# A helical minibinder against an archaeal lipoate–protein ligase

An aspartate in a short loop sits at the middle of this site, followed in sequence by two phenylalanines and flanked by strands. The target is an archaeal lipoate–protein ligase, possibly just one domain of it, and the binder is an 83-residue minibinder. All structures and binding changes here come from computation, with none measured in the lab.

Target sequence: MHTQAMEKVEGGKLLVIKVDFGDKIEKVDITGDFFAHPEESIKEIEKRLAGIKKDFDEKEIAEELQKVIAEKGYQLIGLDAAAIARVLKKAVDQK

Starting binder: SREKKLEIAKKAVKEMSKADKSKRNYYKLFLELYEEMLKQDSEEKFIDLLEDMIGSMERFAERFEDEEIGKKIKEMVDELKNQ

The two are predicted to dock like this:
Amino acid sequence: MHTQAMEKVEGGKLLVIKVDFGDKIEKVDITGDFFAHPEESIKEIEKRLAGIKKDFDEKEIAEELQKVIAEKGYQLIGLDAAAIARVLKKAVDQK
Amino acid sequence: SREKKLEIAKKAVKEMSKADKSKRNYYKLFLELYEEMLKQDSEEKFIDLLEDMIGSMERFAERFEDEEIGKKIKEMVDELKNQ
Repeated sequence: MHTQAMEKVEGGKLLVIKVDFGDKIEKVDITGDFFAHPEESIKEIEKRLAGIKKDFDEKEIAEELQKVIAEKGYQLIGLDAAAIARVLKKAVDQK
Repeated sequence: SREKKLEIAKKAVKEMSKADKSKRNYYKLFLELYEEMLKQDSEEKFIDLLEDMIGSMERFAERFEDEEIGKKIKEMVDELKNQ
């Protein structure tokens, strides 16, 4: 399956998540009105999401991402772990 | 006019294509919005996308106000608002 979800978050900022998945997530592409530092941070988050089951628990994934962001010291402005997990769940739940 | 707005949006995408990797997310966003604007027959949907693009361009320009690319994007925002 190849799907996407788009959400306007706080301040009218767009978040777009594109996902390729079968029983598991294969590829995630996160784009949006946000800043991320270091520049590889978003790619590392995308890689971390690959391999999880498509029926993942949203809260659990948000908590795991928050731990990664904190542990690696990623600086995200206009994007957070909760928004990523929420929009990713929305994308995989589309028919 | 629609054509003039699309011309300015295209210029913004071209400038962003030259930007360093730290701005790649905004390049991808501007490109997606521009491509969606090209597809619209509906004036209402076109204006909605244009407002999204202007807002994103404004936030980019503010974040990078001390860089040449940020100043160029700000000029294009001003042009879009004057159309």

The binder meets the site with its second and third helices. Its Tyr26, Ser56 and Arg59 converge on that aspartate, target Asp33. Every mutation is in the binder, and each mutant is compared with the parent, the best design so far.

## Polar contacts across the site

Problem: Would Asn25Trp, Asp52Met and Ser56Lys together tighten or loosen the grip on the target?

Solution: Loosen it greatly, the prediction says, leaving no reliable pose. In the parent, Asn25 hydrogen-bonds to the backbone of target Gly32 and Phe34, Asp52 forms a salt bridge with target Lys8, and Ser56 hydrogen-bonds to target Asp33. All three side chains go at once, so none can be singled out.

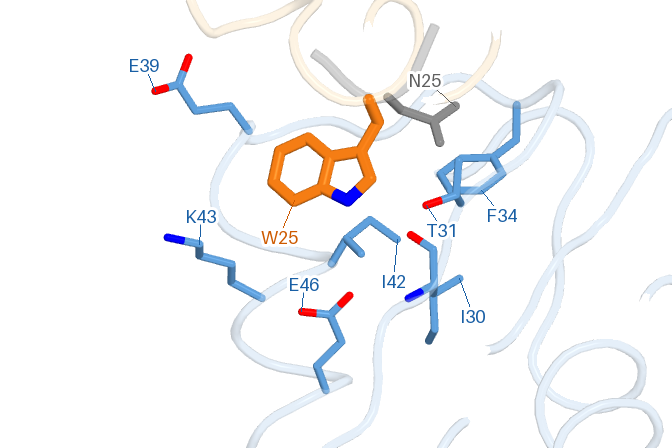
Asn25Trp, overlaid on the parent's pose near target Thr31, Phe34 and Glu39, with the old side chain gray, the new one orange and target residues blue. These views use one predicted model apiece and draw its polar contacts as dashes; the discussion ignores those that don't recur across predictions.

Problem: Does the Ser22Ile mutant lose affinity for the target?

Solution: Yes, predicted affinity falls, and the pose becomes uncertain. Ser22, on helix 2, only grazes target Glu39, so its contacts explain little. A branched, greasy side chain may sit poorly beside that carboxylate.

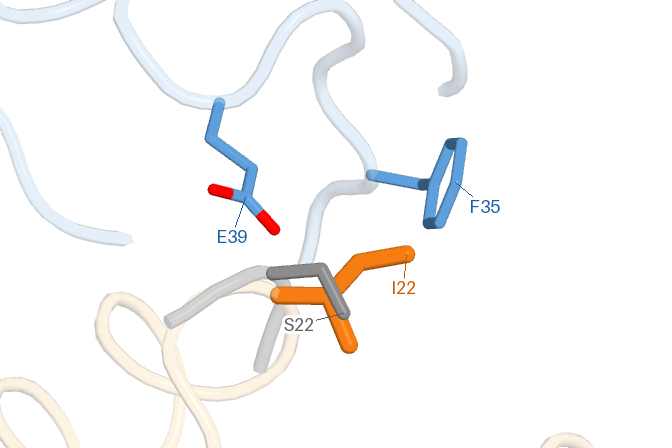
Ser22Ile with target Phe35 and Glu39.

Problem: After Lys28Ile, does the binder hold the target more or less avidly?

Solution: Less avidly in the model, with no dependable pose. Lys28, on helix 2, pairs with target Asp29 on a strand. Isoleucine cannot supply that salt bridge, which probably accounts for the loss.

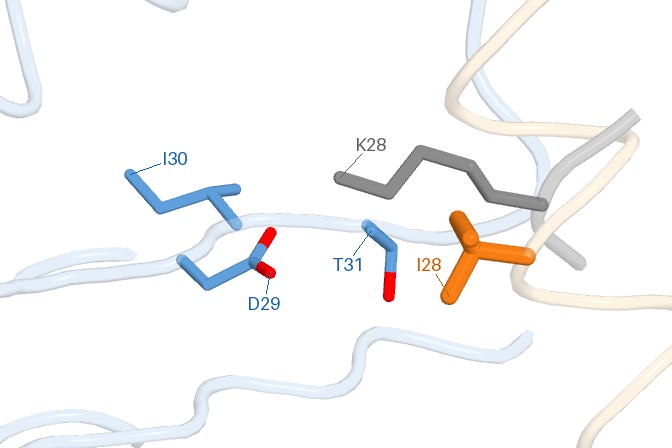
Lys28Ile with target Asp29, Ile30 and Thr31.

## Around target Phe35 and Asp33

Problem: What is the binding outcome of Arg63Tyr?

Solution: A large predicted improvement, and this mutant becomes the parent. Arg63, on helix 3, rests against target Phe35. Tyrosine keeps that contact and adds a hydrogen bond to target His37. A ring tipped with a hydroxyl seems well suited to this pair of neighbors.

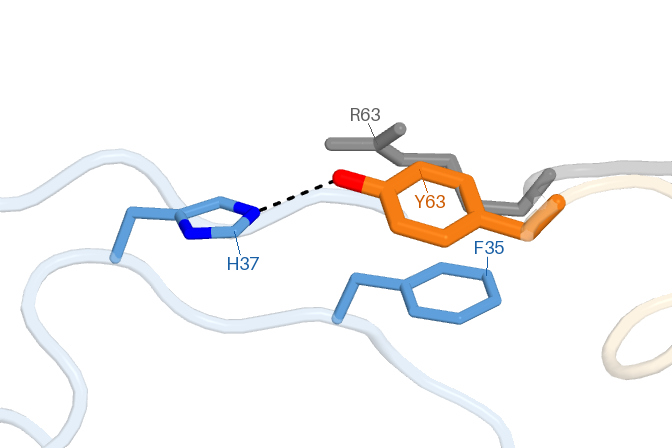
Arg63Tyr with target Phe35 and His37.

Problem: Would Lys21Phe, Tyr26Phe and Arg59His tighten or loosen the grip?

Solution: Loosen it sharply, by the model's estimate, and no clear pose emerges. Lys21 only brushes target Glu39, but Tyr26 hydrogen-bonds to target Asp33 and Arg59 forms a salt bridge with it. Losing the hydroxyl and the dependable positive charge may leave that aspartate short of partners, though the effects cannot be separated.

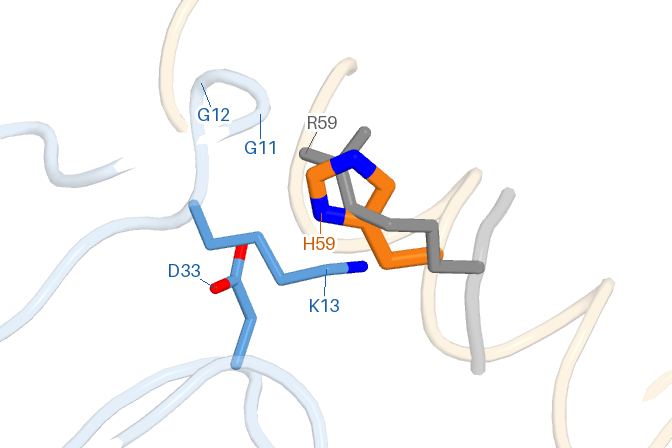
Arg59His with target Gly12, Lys13 and Asp33.

Problem: Does the Ser42Asp mutant lose affinity?

Solution: No, predicted affinity is about the same, and the parent stays. Position 42 lies in a binder loop, where neither side chain makes lasting contact with the target.

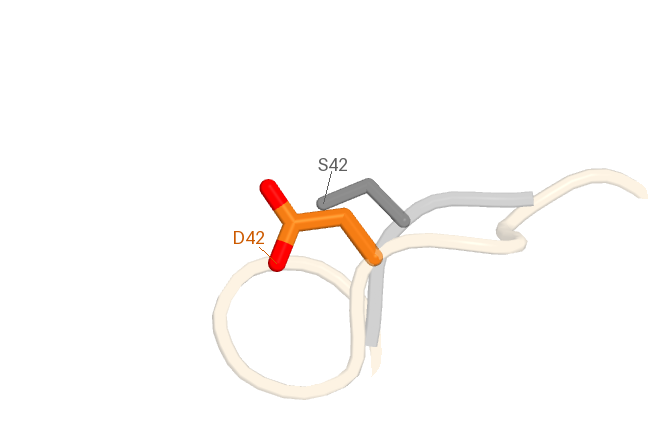
Ser42Asp, with no target residue near enough to draw.

Problem: After Arg59Glu, is binding more or less avid?

Solution: Far less avid, the model suggests, and it finds no settled pose. Arg59, on helix 3, lies against target Lys13 as well as pairing with target Asp33. Glutamate removes the salt bridge and would probably repel the aspartate.

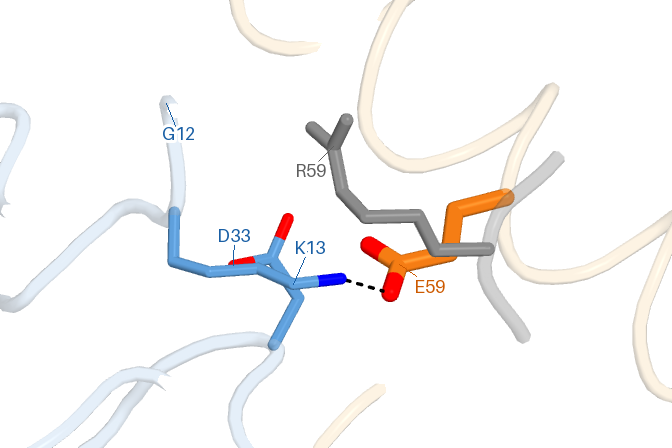
Arg59Glu with target Gly12, Lys13 and Asp33.

## The center of the site and its flanks

Problem: What is the binding outcome of Leu29Phe?

Solution: A large predicted reduction. Leu29, on helix 2, covers target Gly32 and Asp33. Phenylalanine does too, also reaching target Leu14, and a few contacts appear elsewhere. However, binder Leu33 leaves target Leu14, Tyr26 loses its hydrogen bond to the target Phe34 backbone, and Tyr63 loses its bond to target His37. The ring may be too bulky here, nudging both helices out of place.

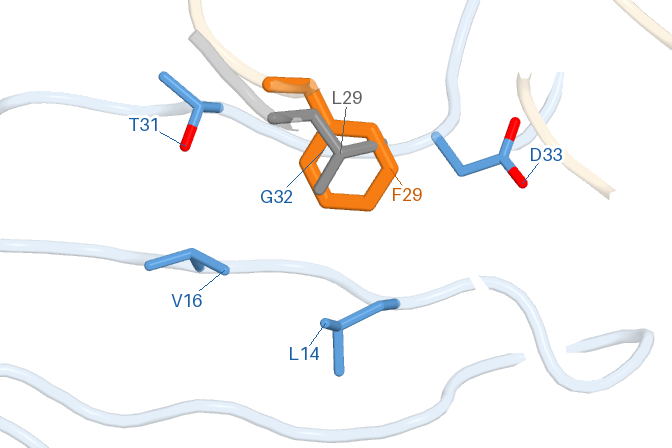
Leu29Phe with target Leu14, Gly32 and Asp33.

Problem: Would Asp52Gln, Arg59Gln and Tyr63Phe tighten or loosen the grip?

Solution: The computed grip is far looser, with no trustworthy pose. These helix 3 mutations remove the charges that pair with target Lys8 and Asp33, along with the hydroxyl that reaches target His37. Any or all could matter.

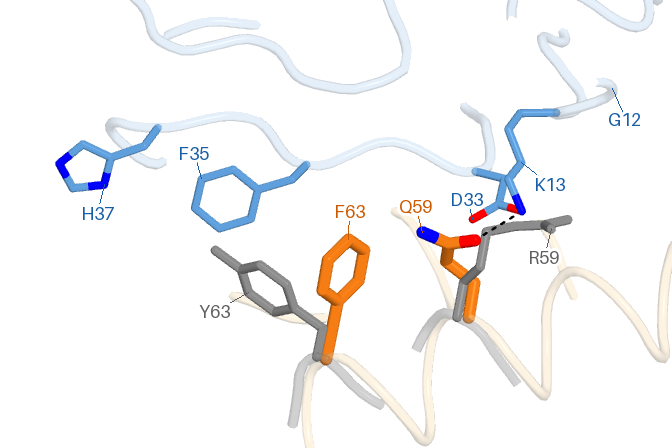
Arg59Gln and Tyr63Phe with target Lys13, Asp33, Phe35 and His37.

Problem: Does the mutant with Lys21Asp, Tyr26His and Arg59Glu lose affinity?

Solution: Yes, a great deal is predicted to be lost. Asp21, like the lysine, only skims target Glu39. His26 keeps contact with target Phe35 but gives up the tyrosine's hold on target Asp33 and Phe34. Glu59 pairs with target Lys13, yet sits close to the like-charged Asp33. Since Arg59Glu does badly alone, it is the leading suspect.

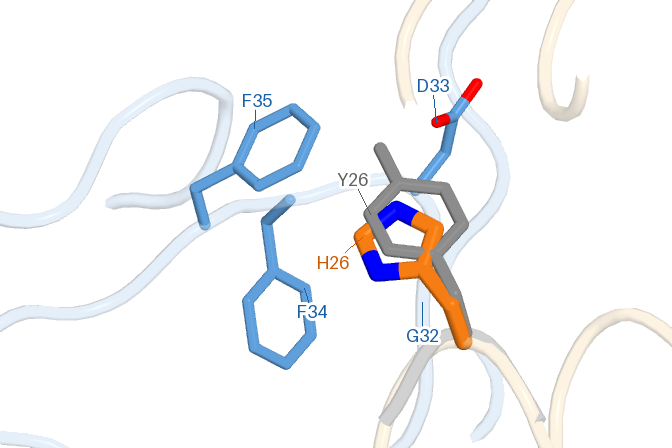
Tyr26His with target Asp33, Phe34 and Phe35.

Problem: After Lys28Leu, Ser56Ala and Tyr63Ser, is binding more or less avid?

Solution: Much less avid, as modelled. Leu28 trades the salt bridge with target Asp29 for contact with target Thr31. Ala56 cannot hydrogen-bond to target Asp33, and Ser63 still touches target Phe35 but no longer bonds to His37. New packing on target Met6 and Val16 apparently cannot offset these polar losses.

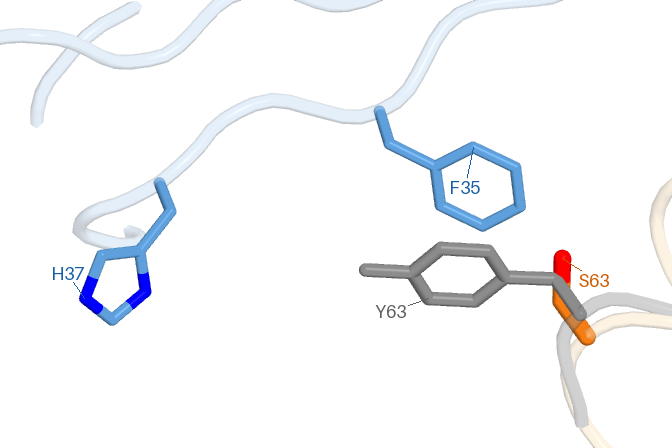
Tyr63Ser with target Phe35 and His37.

Problem: What is the binding outcome of Asp52Asn?

Solution: A steep computed reduction. Asparagine is nearly the same shape as aspartate and still hydrogen-bonds to target Lys8, but the salt bridge is gone. The negative charge itself seems to matter here.

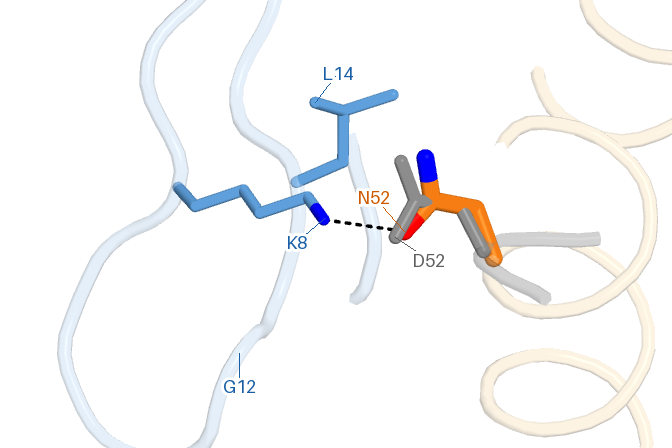
Asp52Asn with target Lys8, Gly12 and Leu14.

Problem: Would Arg59Gln alone tighten or loosen the grip?

Solution: It is expected to loosen it greatly, and the pose is again unresolved. Glutamine is polar but neutral, so repulsion cannot be the whole story at this position. Arginine's long reach and charge pairing with target Asp33 are probably what count.

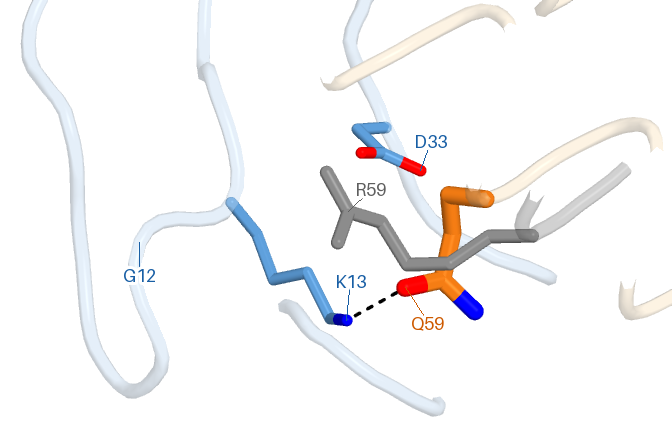
Arg59Gln with target Gly12, Lys13 and Asp33.

## The strand face and the neighboring loop

Problem: Does the Glu32Ile mutant lose affinity?

Solution: No, it gains predicted affinity and becomes the parent. Binder Glu32, on helix 2, hydrogen-bonds to target Gln4, touches Met6 and forms a salt bridge with Lys18. Isoleucine instead settles on target Val16 and Thr31, while binder Leu29 gains contact with target Leu14. Nonpolar packing on these strands seems worth more than the polar links it replaces.

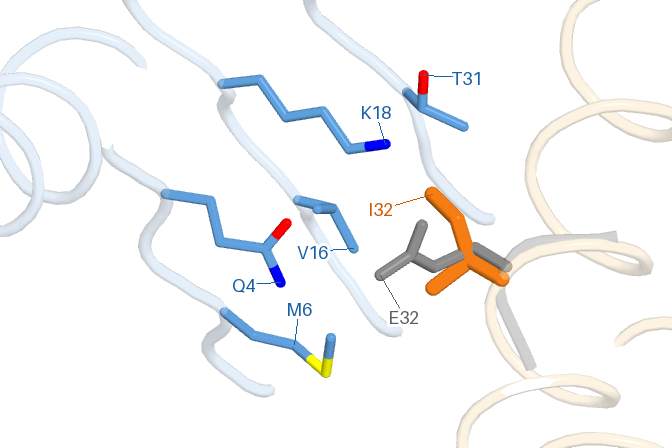
Glu32Ile with target Gln4, Met6, Val16, Lys18 and Thr31.

Problem: After Asn25Trp alone, is binding more or less avid?

Solution: Far less avid in the prediction, with no convincing pose. The small amide of Asn25 bonds to the backbone of both target Gly32 and Phe34. Tryptophan is unlikely to reproduce those bonds and may crowd the loop.

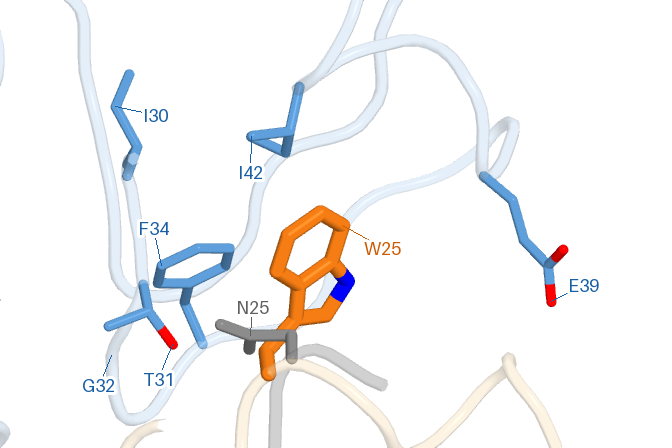
Asn25Trp with target Thr31, Gly32, Phe34 and Glu39.

Problem: What is the binding outcome of Tyr26His, Ile47Glu and Phe64Tyr?

Solution: A predicted improvement, and the mutations are kept. His26 again retains only target Phe35, shedding the hydrogen bonds to target Asp33 and the Phe34 backbone. Position 47, on helix 3, has no persistent target contact before or after. Tyr64 leans on target Phe35, which Phe64 only grazed. That packing may help, but no mutant isolates it, and the contacts do not fully explain the gain.

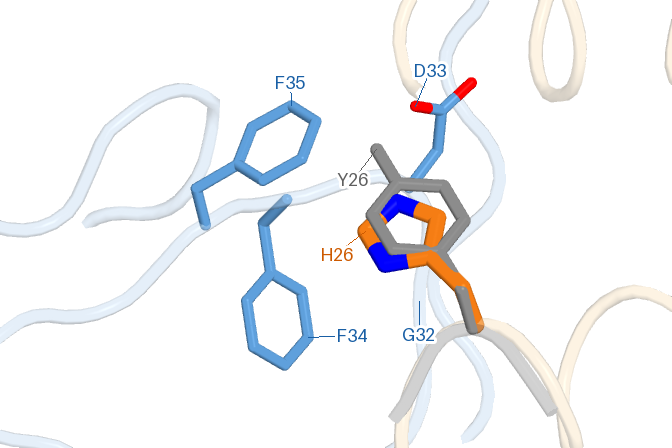
Tyr26His with target Asp33, Phe34 and Phe35.

## What this target wants

The best design carries Tyr26His, Glu32Ile, Ile47Glu, Arg63Tyr and Phe64Tyr. Its modelled interface is confident, and it is predicted to bind far better than the starting binder.

Final binder: SREKKLEIAKKAVKEMSKADKSKRNHYKLFLILYEEMLKQDSEEKFEDLLEDMIGSMERFAEYYEDEEIGKKIKEMVDELKNQ

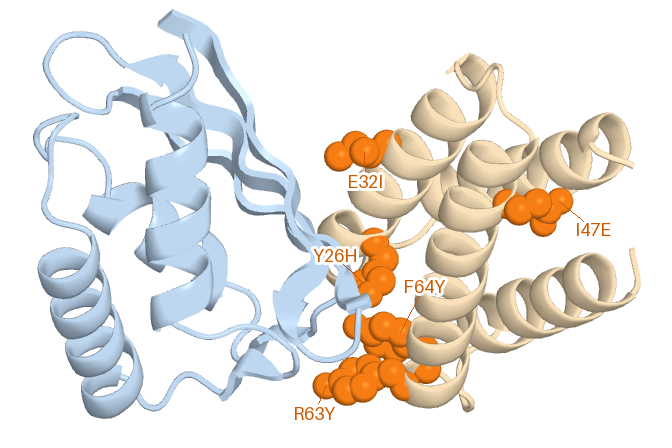
The final complex, with the target pale blue, the binder pale orange and the side chains that differ from the start as orange spheres.

The predictions favor three charge pairs: binder Arg59 with target Asp33, Asp52 with target Lys8, and Lys28 with target Asp29. They also favor the small amide of Asn25 against the target backbone. Ser56 keeps its hydrogen bond to target Asp33, though it is never tested alone.

For packing, they favor leucine at binder position 29 and isoleucine at 32, over the target's Leu14, Val16 and Thr31. Tyrosine at 63 serves both target Phe35 and His37. His26 and Tyr64 complete the rings around Phe35, with support only as part of a combined change.

The predictions argue against neutralizing those three charges, reversing the one at binder position 59, or placing tryptophan at 25, phenylalanine at 29 or isoleucine at 22.